The target was a bacterial transcriptional regulator of the ArsR family. The site was a largely helical surface, with hydrophobic side chains lying among charged ones.

Target sequence: MARSKQSKCCPPHVCSTAKSGGGDIDFAAVAKALGHPLRLEIVAILKKSKTCICGDIVDQLPIAQATVSQHLKVLKKAGIIRGKISGPSTCYCLEPATIKQFKKQVQTLL

Starting minibinder, 82 residues: SSAFDVLFASFADLDPEQLRKYSPKLADYVESLQAIYRRNKARRERGGDPFTEEEKKELREAFDGFLDELLKLLDADDARDG

Here is the predicted structure of the unmutated complex.
């Protein structure tokens, strides 16, 4: 994605995945984690920017850093995002396998 | 279905006004789902029938629209240019 913006604190390819792991998802936990307007905004930010540290997300939202951190923790626990430690910071990115599996299960409901 | 109930319950308490600022269509669908569910709940509490055929159709259409917009949000595409 040539148009993706990278956090200056995140190395290139920090979120690269060698192969889809497939692991099971907790559909209810994923749905619950996505059922919040601010968490949907965080997902949109990560979709557009490829990877962000918490500070990058805080800069884009009119909410406190502690609140952003709590939302990131919820998304991470649900498997929607993952964190990669990069020096003093954690780089967050979407977990593509979780997103793909959730879309597949949602479409089965239709 | 229990999967349907889980998905709907996850979005039942969303504030459509907060959603509207970044996805007006998503907010509209959430509002429609909430309205359909409230009407059905009130009728069922009075001992009325389960979902009518008209309500089932409304629910399917609103839920399909909701899911389409949600899935667009989750996709990695270029929809936000300009």
């Amino acid at each position: 994605m040539a148009r993706s913006k990278q956090s200056k604190c995140c190395p290139p390819h920090v979120c690269s995945t060698a192969k889809s792991g497939g692991g099971d998802i907790d559909f209810a936990a994923v749905a619950k984690a996505l059922g919040h307007p601010l968490r949907l905004e965080i997902v949109a930010i990560l979709k557009k920017s490829k990877t962000c540290i918490c500070g990058d997300i805080v800069d884009q939202l009119p909410i406190a850093q502690a609140t952003v951190s709590q939302h990131l923790k919820v998304l991470k626990k649900a498997g929607i995002i993952r964190g990669k430690i990069s020096g003093p910071s954690t780089c967050y990115c979407l977990e593509p396998a979780t997103i793909k599996q959730f879309k597949k299960q949602v479409q089965t409901l239709l | 279905s229990s999967a349907f109930d889980v998905l709907f319950a996850s979005f039942a308490d969303l504030d459509p006004e907060q959603l509207r600022k970044y996805s007006p269509k998503l907010a509209d669908y959430v509002e429609s789902l909430q309205a359909i569910y409230r009407r059905n709940k009130a009728r069922r509490e009075r001992g009325g029938d389960p979902f009518t055929e008209e309500e089932k159709k409304e629910l399917r259409e609103a839920f399909d629209g909701f899911l389409d917009e949600l899935l667009k949000l989750l996709d990695a595409d270029d929809a936000r240019d300009g």

At the start, binder helix 1 lay against target F27, A28, A31, L34, G35 and L109. The following loop and helix 2 covered the area around target P37 and L40, while helix 4 reached target V43, A44, K47, I99 and V106.

All structures and binding effects were computed, not measured. Each candidate was made from, and compared with, the best design so far, called the reference. Mutations always refer to binder residues.

## Candidate 1: L19K

L19K replaced a helix 2 leucine that rested on target P37 and L40. The predicted call was reduced binding, and the starting design remained the reference. No reliable pose emerged. A charged lysine probably made a poor partner for these nonpolar side chains.

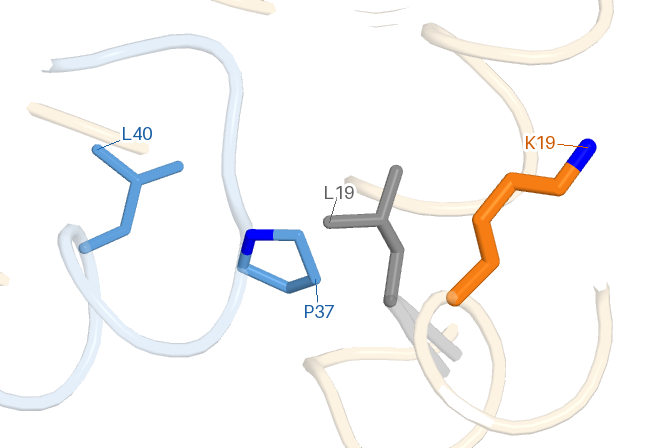
L19K beside target P37 and L40, with the old side chain in gray, the new one in orange and target residues in blue. Only one of the repeated predictions is pictured each time, with dashes for its possible hydrogen bonds; the text counts only contacts that most of the models share.

## Candidate 2: Q18E+D81N

Binder Q18 in helix 2 touched target P37, while loop residue D81 had no lasting contact. Once Q18E+D81N was made, the binder was expected to grip about as tightly as the reference, which was kept. E18 sat near the like charge of target E41, and N81 stayed free. Small gains elsewhere, including binder L14 against target L40, may have offset any repulsion.

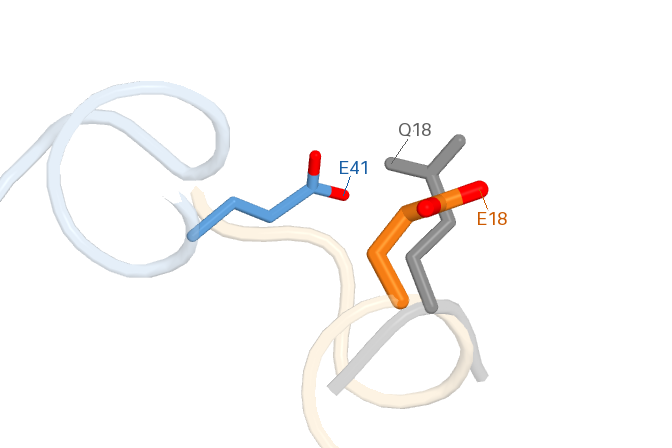
Q18E near target E41, with the old binder laid onto the new pose.

## Candidate 3: L19F+L73Q+A76K

Binder L19 met target P37 and L40, L73 met target A44 and hydrogen-bonded to K47 through its backbone, and A76 grazed that same lysine. The triple mutant showed diminished binding in the prediction and was dropped. Its pose was uncertain. Crowding by phenylalanine or lost packing at position 73 could have been responsible.

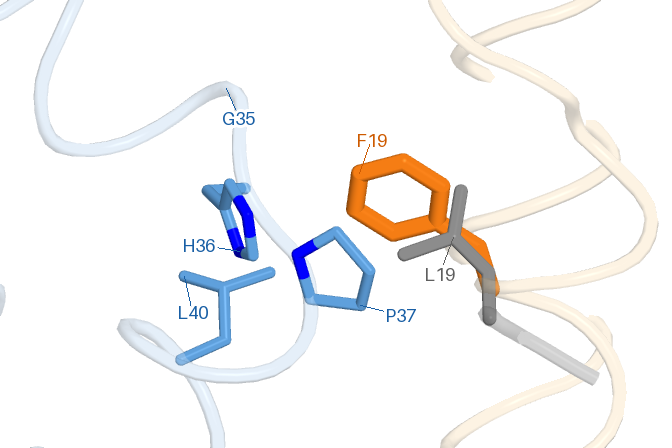
L19F with target G35, H36, P37 and L40.

## Candidate 4: L14Q+L67Q

Binder loop residue L14 covered target G35, H36 and P37, and L67 in helix 4 leaned on target V106. Bearing L14Q+L67Q, the binder was predicted to bind less strongly, and the reference stood. It could not be placed with confidence. Burying polar amides where leucines had been was a plausible cost, though neither mutation was isolated.

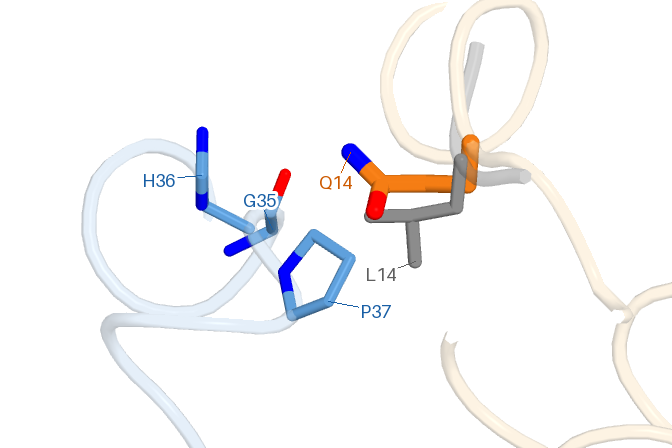
L14Q laid onto the earlier pose, beside target G35, H36 and P37.

## Candidate 5: L14A+K72R+D81K

L14A shortened the side chain over target G35, H36 and P37. Binder K72 had a backbone hydrogen bond to target K47, and D81 was unengaged. Carrying all three mutations, the binder was computed to attach with similar firmness, and none was retained. A14 only brushed target G35 and P37, while R72 and K81 found no steady partner. Binder F66 came onto target L34 and L40, perhaps compensating for the packing lost.

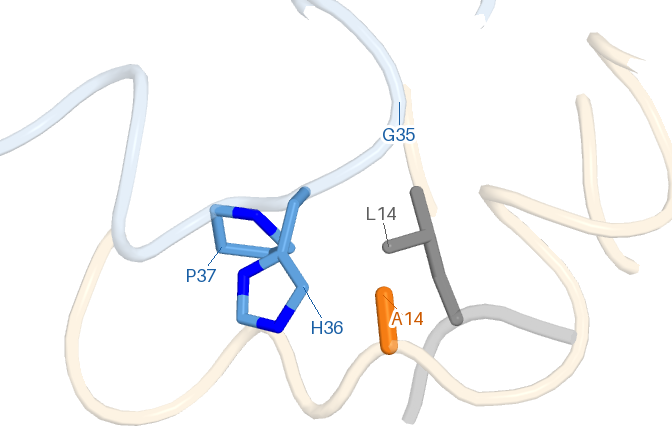
L14A with target G35, H36 and P37.

## Candidate 6: L74F

L74F enlarged a helix 4 residue that sat against target V43 and I99. The prediction called for enhanced binding, and this became the reference. F74 kept both contacts and added target L94, E95 and P96, although binder L67 left target V106. The ring apparently covered more of this mostly hydrophobic patch than leucine could.

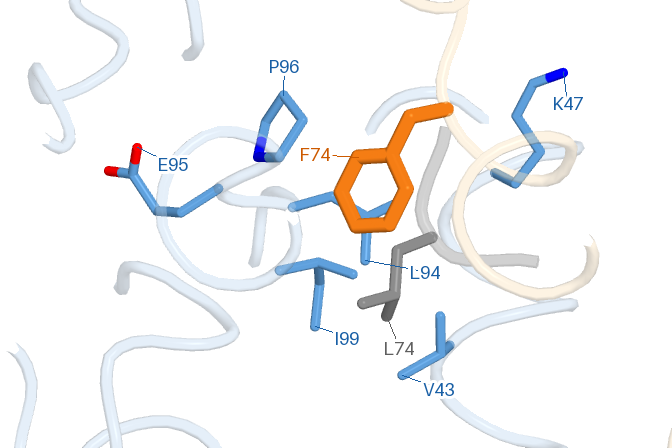
L74F among target V43, L94, E95, P96 and I99, with the old binder laid onto the new pose.

## Candidate 7: F4I+V6D+Y22N

Binder F4 touched target L110, V6 touched target A28, and Y22 both lay against and hydrogen-bonded to target E41. With F4I+V6D+Y22N in place, the modelled grip was about as tight as before, leaving the reference unchanged. I4 met target L109 and L110, D6 lost contact, and N22 kept the hydrogen bond. These positions seemed fairly tolerant, unless opposing effects cancelled.

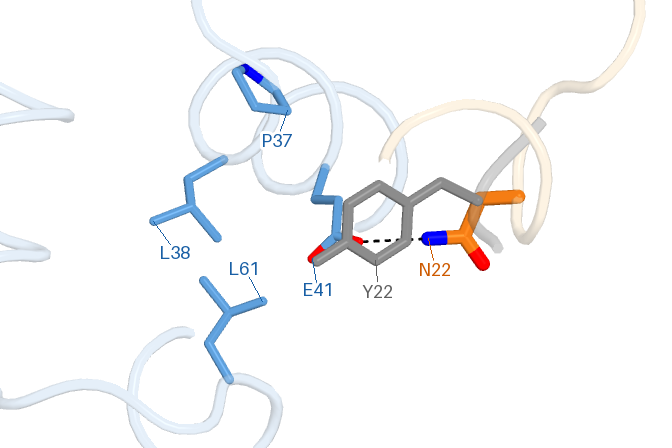
Y22N with target P37, L38, E41 and L61.

## Candidate 8: L7K

L7K altered a helix 1 leucine nestled against target F27 and F102. The mutant's predicted binding was greatly diminished, and it was discarded. No dependable pose was found. Lysine would probably have had to shed water to enter this hydrophobic spot, with no acidic partner to repay the cost.

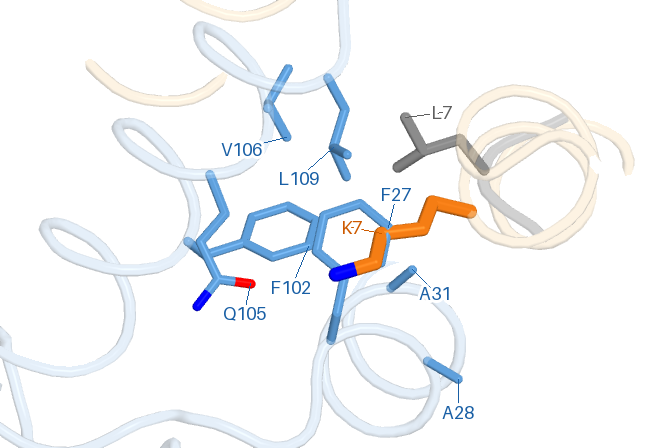
L7K laid onto the earlier pose, among target F27, A31, F102, V106 and L109.

## Candidate 9: F11L+L59Y

Binder F11 in helix 1 lay over target L34 and G35, while L59 in helix 4 just reached target L110. Bearing F11L+L59Y, the binder was expected to bind less strongly, so the pair was set aside. Y59 settled against target L110, but L11 held no steady contact and binder Q18 left target P37. Loss of the ring at position 11 seemed the likelier cause.

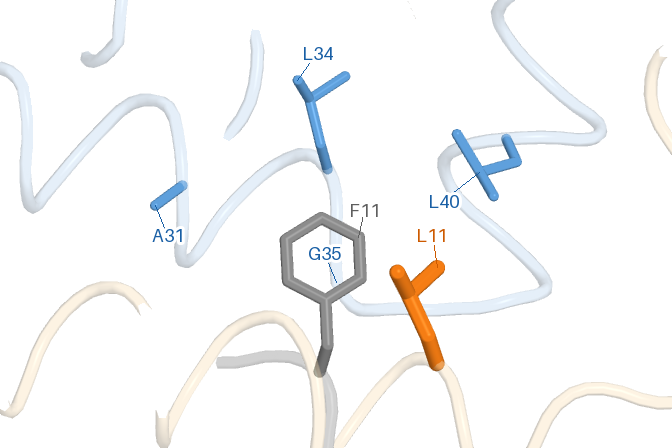
F11L with target A31, L34, G35 and L40.

## Candidate 10: L7I+L67E+L71I

Binder L7 contacted target F27 and F102, L67 now met target F102 and K103, and L71 met target I99 and K100. Carrying L7I+L67E+L71I, the binder was predicted to attach far less firmly and was not kept. Its placement was unresolved. A charge beside target F102 may have been costly, as may the altered branching of the isoleucines.

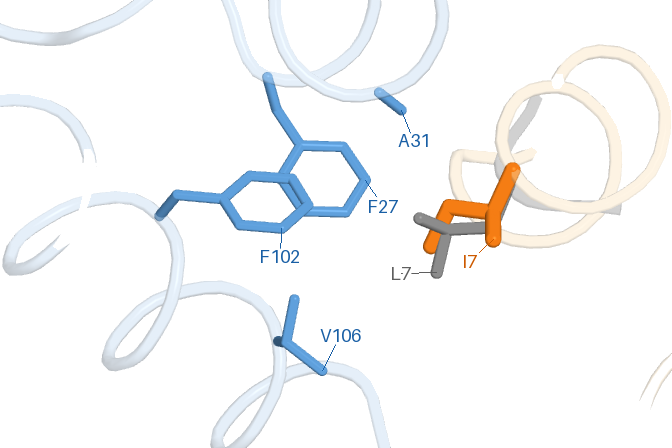
L7I with target F27, A31, F102 and V106.

## Candidate 11: L14M+Y22L

Binder L14 still covered target G35, H36 and P37, and Y22 was hydrogen-bonded to target E41. For L14M+Y22L, the predicted call was enhanced binding, and both joined F74 in the reference. M14 kept the old contacts and extended to target L40. L22 exchanged the hydrogen bond for packing against target L40, E41 and A44. Fuller burial of that leucine probably helped, though the credit could not be divided between the mutations.

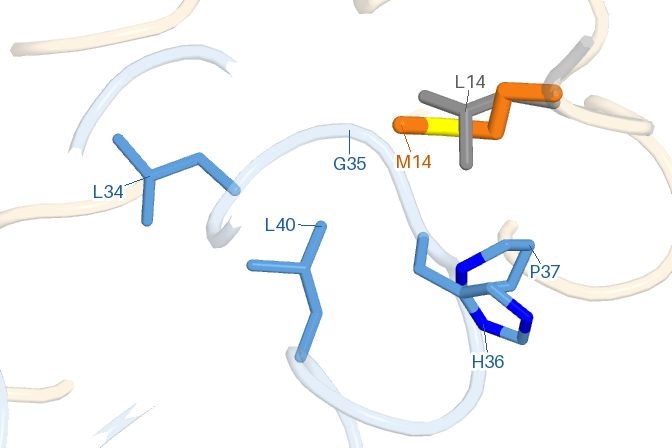
L14M with target L34, G35, H36, P37 and L40.

## Candidate 12: S10G

Binder S10 in helix 1 sat on target A31 and hydrogen-bonded to the backbone of target K32. Once S10G was made, the computed grip was looser, and serine was retained. G10 only skimmed target A31, K32 and G35. The missing hydrogen bond and packing likely mattered, and glycine may also have destabilized the helix.

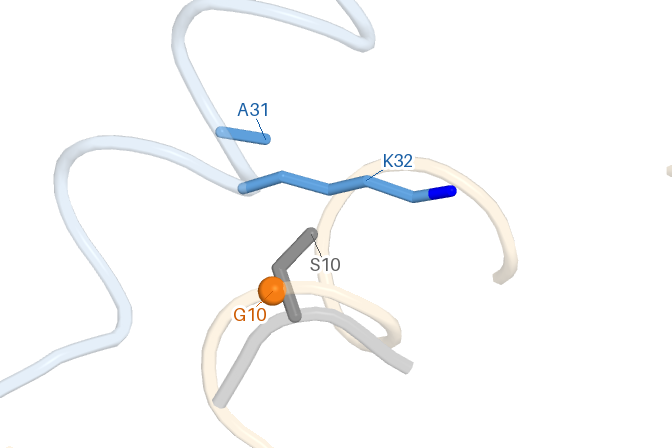
S10G beside target A31 and K32.

## Candidate 13: L67Q+L70F

In binder helix 4, L67 pressed against target F102 and K103, and L70 against target L40. Mutant L67Q+L70F had sharply diminished binding in the model, and the reference held. Q67 turned to target Q107, while F70 spread over target L34, L40 and F102. Meanwhile binder F11 lost target L34, and binder L19 lost target L40. The ring may have displaced its neighbours as glutamine gave up a hydrophobic contact.

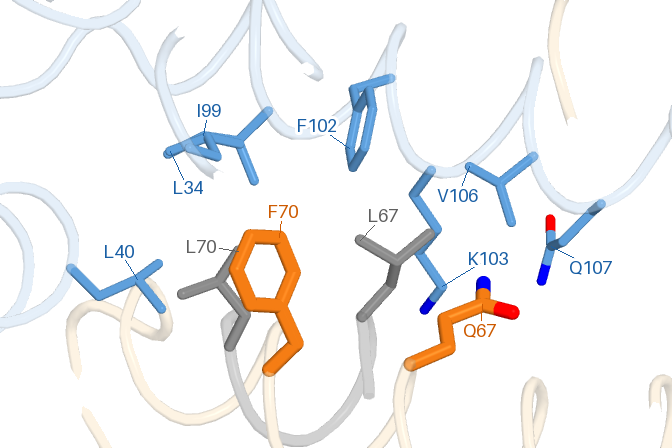
L67Q+L70F with target L34, L40, F102, K103 and Q107.

## Candidate 14: A76G

A76G changed a binder loop residue with no stable target contact. With this substitution, predicted binding strength was essentially unchanged, and the mutation was not adopted. G76 lightly touched target K47, and binder L71 regained target K100. The alanine methyl group apparently contributed little.

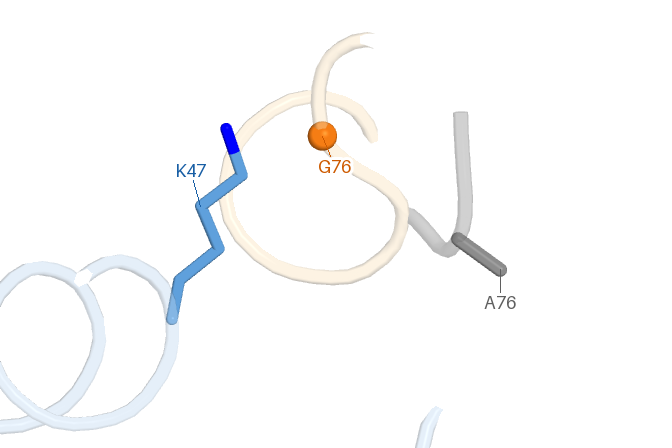
A76G near target K47, with the old binder laid onto the new pose.

## Candidate 15: L59Q

L59Q replaced the helix 4 leucine that only grazed target L110. Carrying it, the binder was expected to attach less firmly, so leucine stayed. Q59 made no lasting contact and the pose shifted, with binder F4, V6 and L19 losing contacts while L7, F11 and D64 gained others. The slight original contact did not explain the result. L59 may instead have helped hold the binder's helices in position.

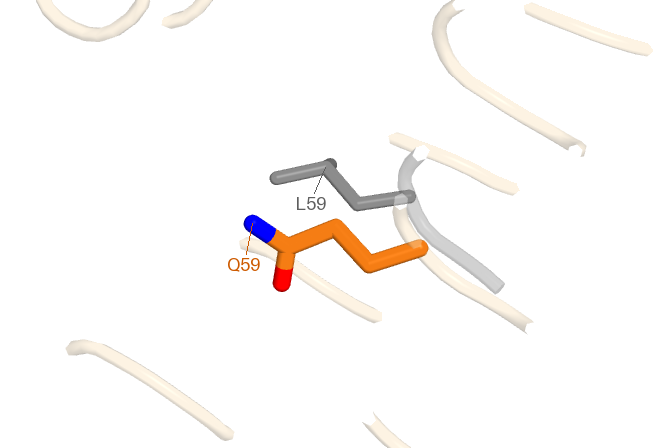
L59Q with the old binder laid onto the new pose and no target residue close enough to draw.

## Candidate 16: L70K+L73A+D81E

Binder L70 rested on target L40, L73 now only brushed target A44 and K47, and D81 remained free. The prediction for L70K+L73A+D81E was greatly reduced binding, and the set was rejected. No trustworthy pose resulted. A lysine facing target L40 was the leading suspect, since the other positions had little contact to lose, but it was not tried alone.

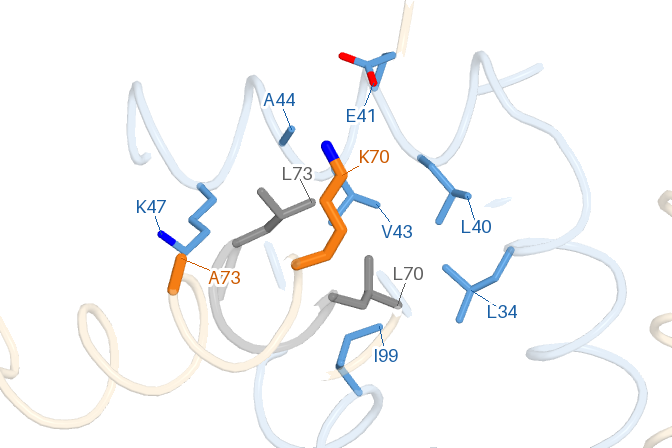
L70K+L73A with target L34, L40, V43, A44, K47 and I99.

## Candidate 17: F11L

F11L, this time alone, removed the ring lying over target L34 and G35. Once it was made, the binder was predicted to grip more loosely, and F11 was kept. L11 again failed to hold contact, and a salt bridge between binder D64 and target K103 disappeared. This supported the reading of candidate 9: a broad ring probably reached the backbone exposed at target G35, where leucine fell short.

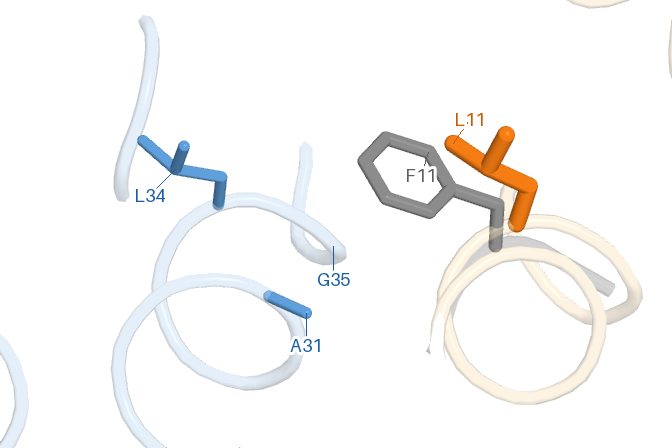
F11L with target A31, L34 and G35.

## Candidate 18: F4A+V6I+F74M

Binder F4 touched target L110, and V6 touched target F27 and A28. F74 by now made only glancing contact with target V43 and K47. Mutant F4A+V6I+F74M showed enhanced predicted binding and became the reference. M74 fitted against target V43, L94, P96 and I99, I6 kept valine's partners, and A4 scarcely reached target L110. Binder R60 also gained a backbone hydrogen bond to target Q107. Flexible methionine may have recovered the patch the ring had drifted from, although the helix 1 mutations could also have contributed.

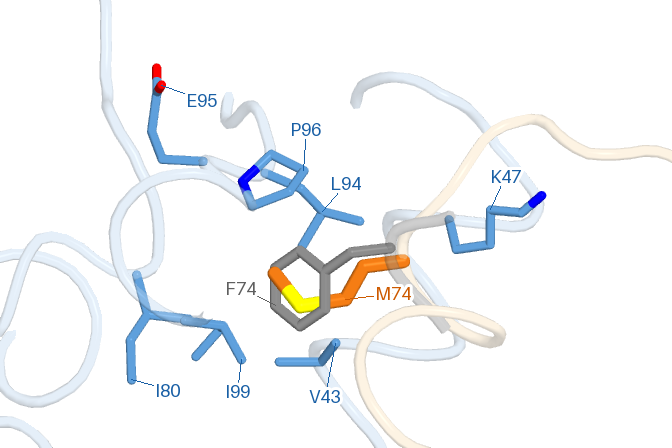
F74M among target V43, K47, I80, L94, P96 and I99.

## Candidate 19: D68T+L73I

Binder D68 formed a salt bridge with target K103, and L73 lightly touched target K47. Bearing D68T+L73I, the binder was computed to bind with much the same strength, and the reference stayed. T68 hardly reached target K103, while I73 lay against target A44. Either the salt bridge was worth little or the new packing balanced its loss.

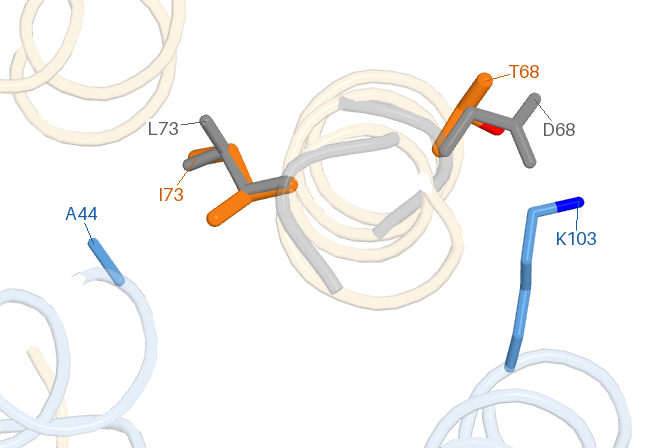
D68T+L73I with target A44 and K103.

## The final design and what the target favored

The best design was candidate 18, which differed from the start by F4A+V6I+L14M+Y22L+L74M. It was predicted to bind far better than the starting design, and its interface was modelled with confidence.

Final sequence: SSAADILFASFADMDPEQLRKLSPKLADYVESLQAIYRRNKARRERGGDPFTEEEKKELREAFDGFLDELLKLMDADDARDG

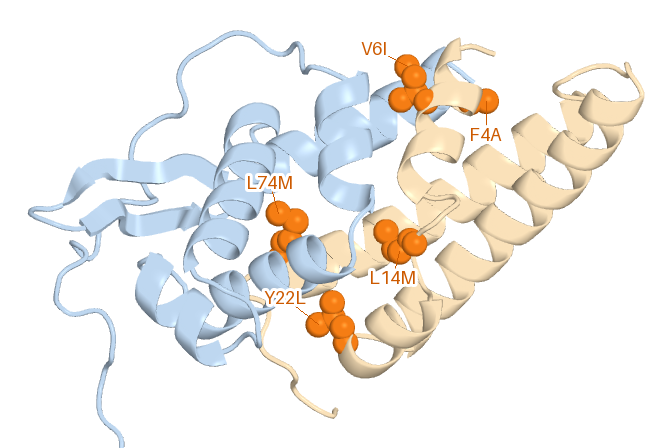
The whole final complex, with the target pale blue, the binder pale orange and side chains that differ from the start as orange spheres.

The predictions favored a continuous, closely fitted hydrophobic face. On binder helix 1, that meant leucine at position 7 against target F27, serine at 10 bonding to the backbone of target K32, and phenylalanine at 11 over target L34 and G35. Around target P37 and L40, they favored leucine at 19, with methionine at 14 and leucine at 22 as a pair.

On helix 4, position 74 did best with a nonpolar side chain long enough to reach target L94 and P96 as well as V43 and I99. Binder leucines 67, 70 and 71 covered the surface from target L34 and L40 to I99 and F102, although they were only ever mutated in combinations. Leucine was also preferred to glutamine at 59, despite its slight contact.

The predictions argued against charged or polar replacements for the interface leucines at 7, 19, 67 and 70, against glycine at 10, and against shrinking 11 to leucine. Extra bulk was no general remedy, since candidates with phenylalanine at 19 or 70 lost ground. Binder positions 4, 6, 18, 68, 72, 76 and 81 each accepted a substitution with little predicted net effect and appeared to offer the most freedom.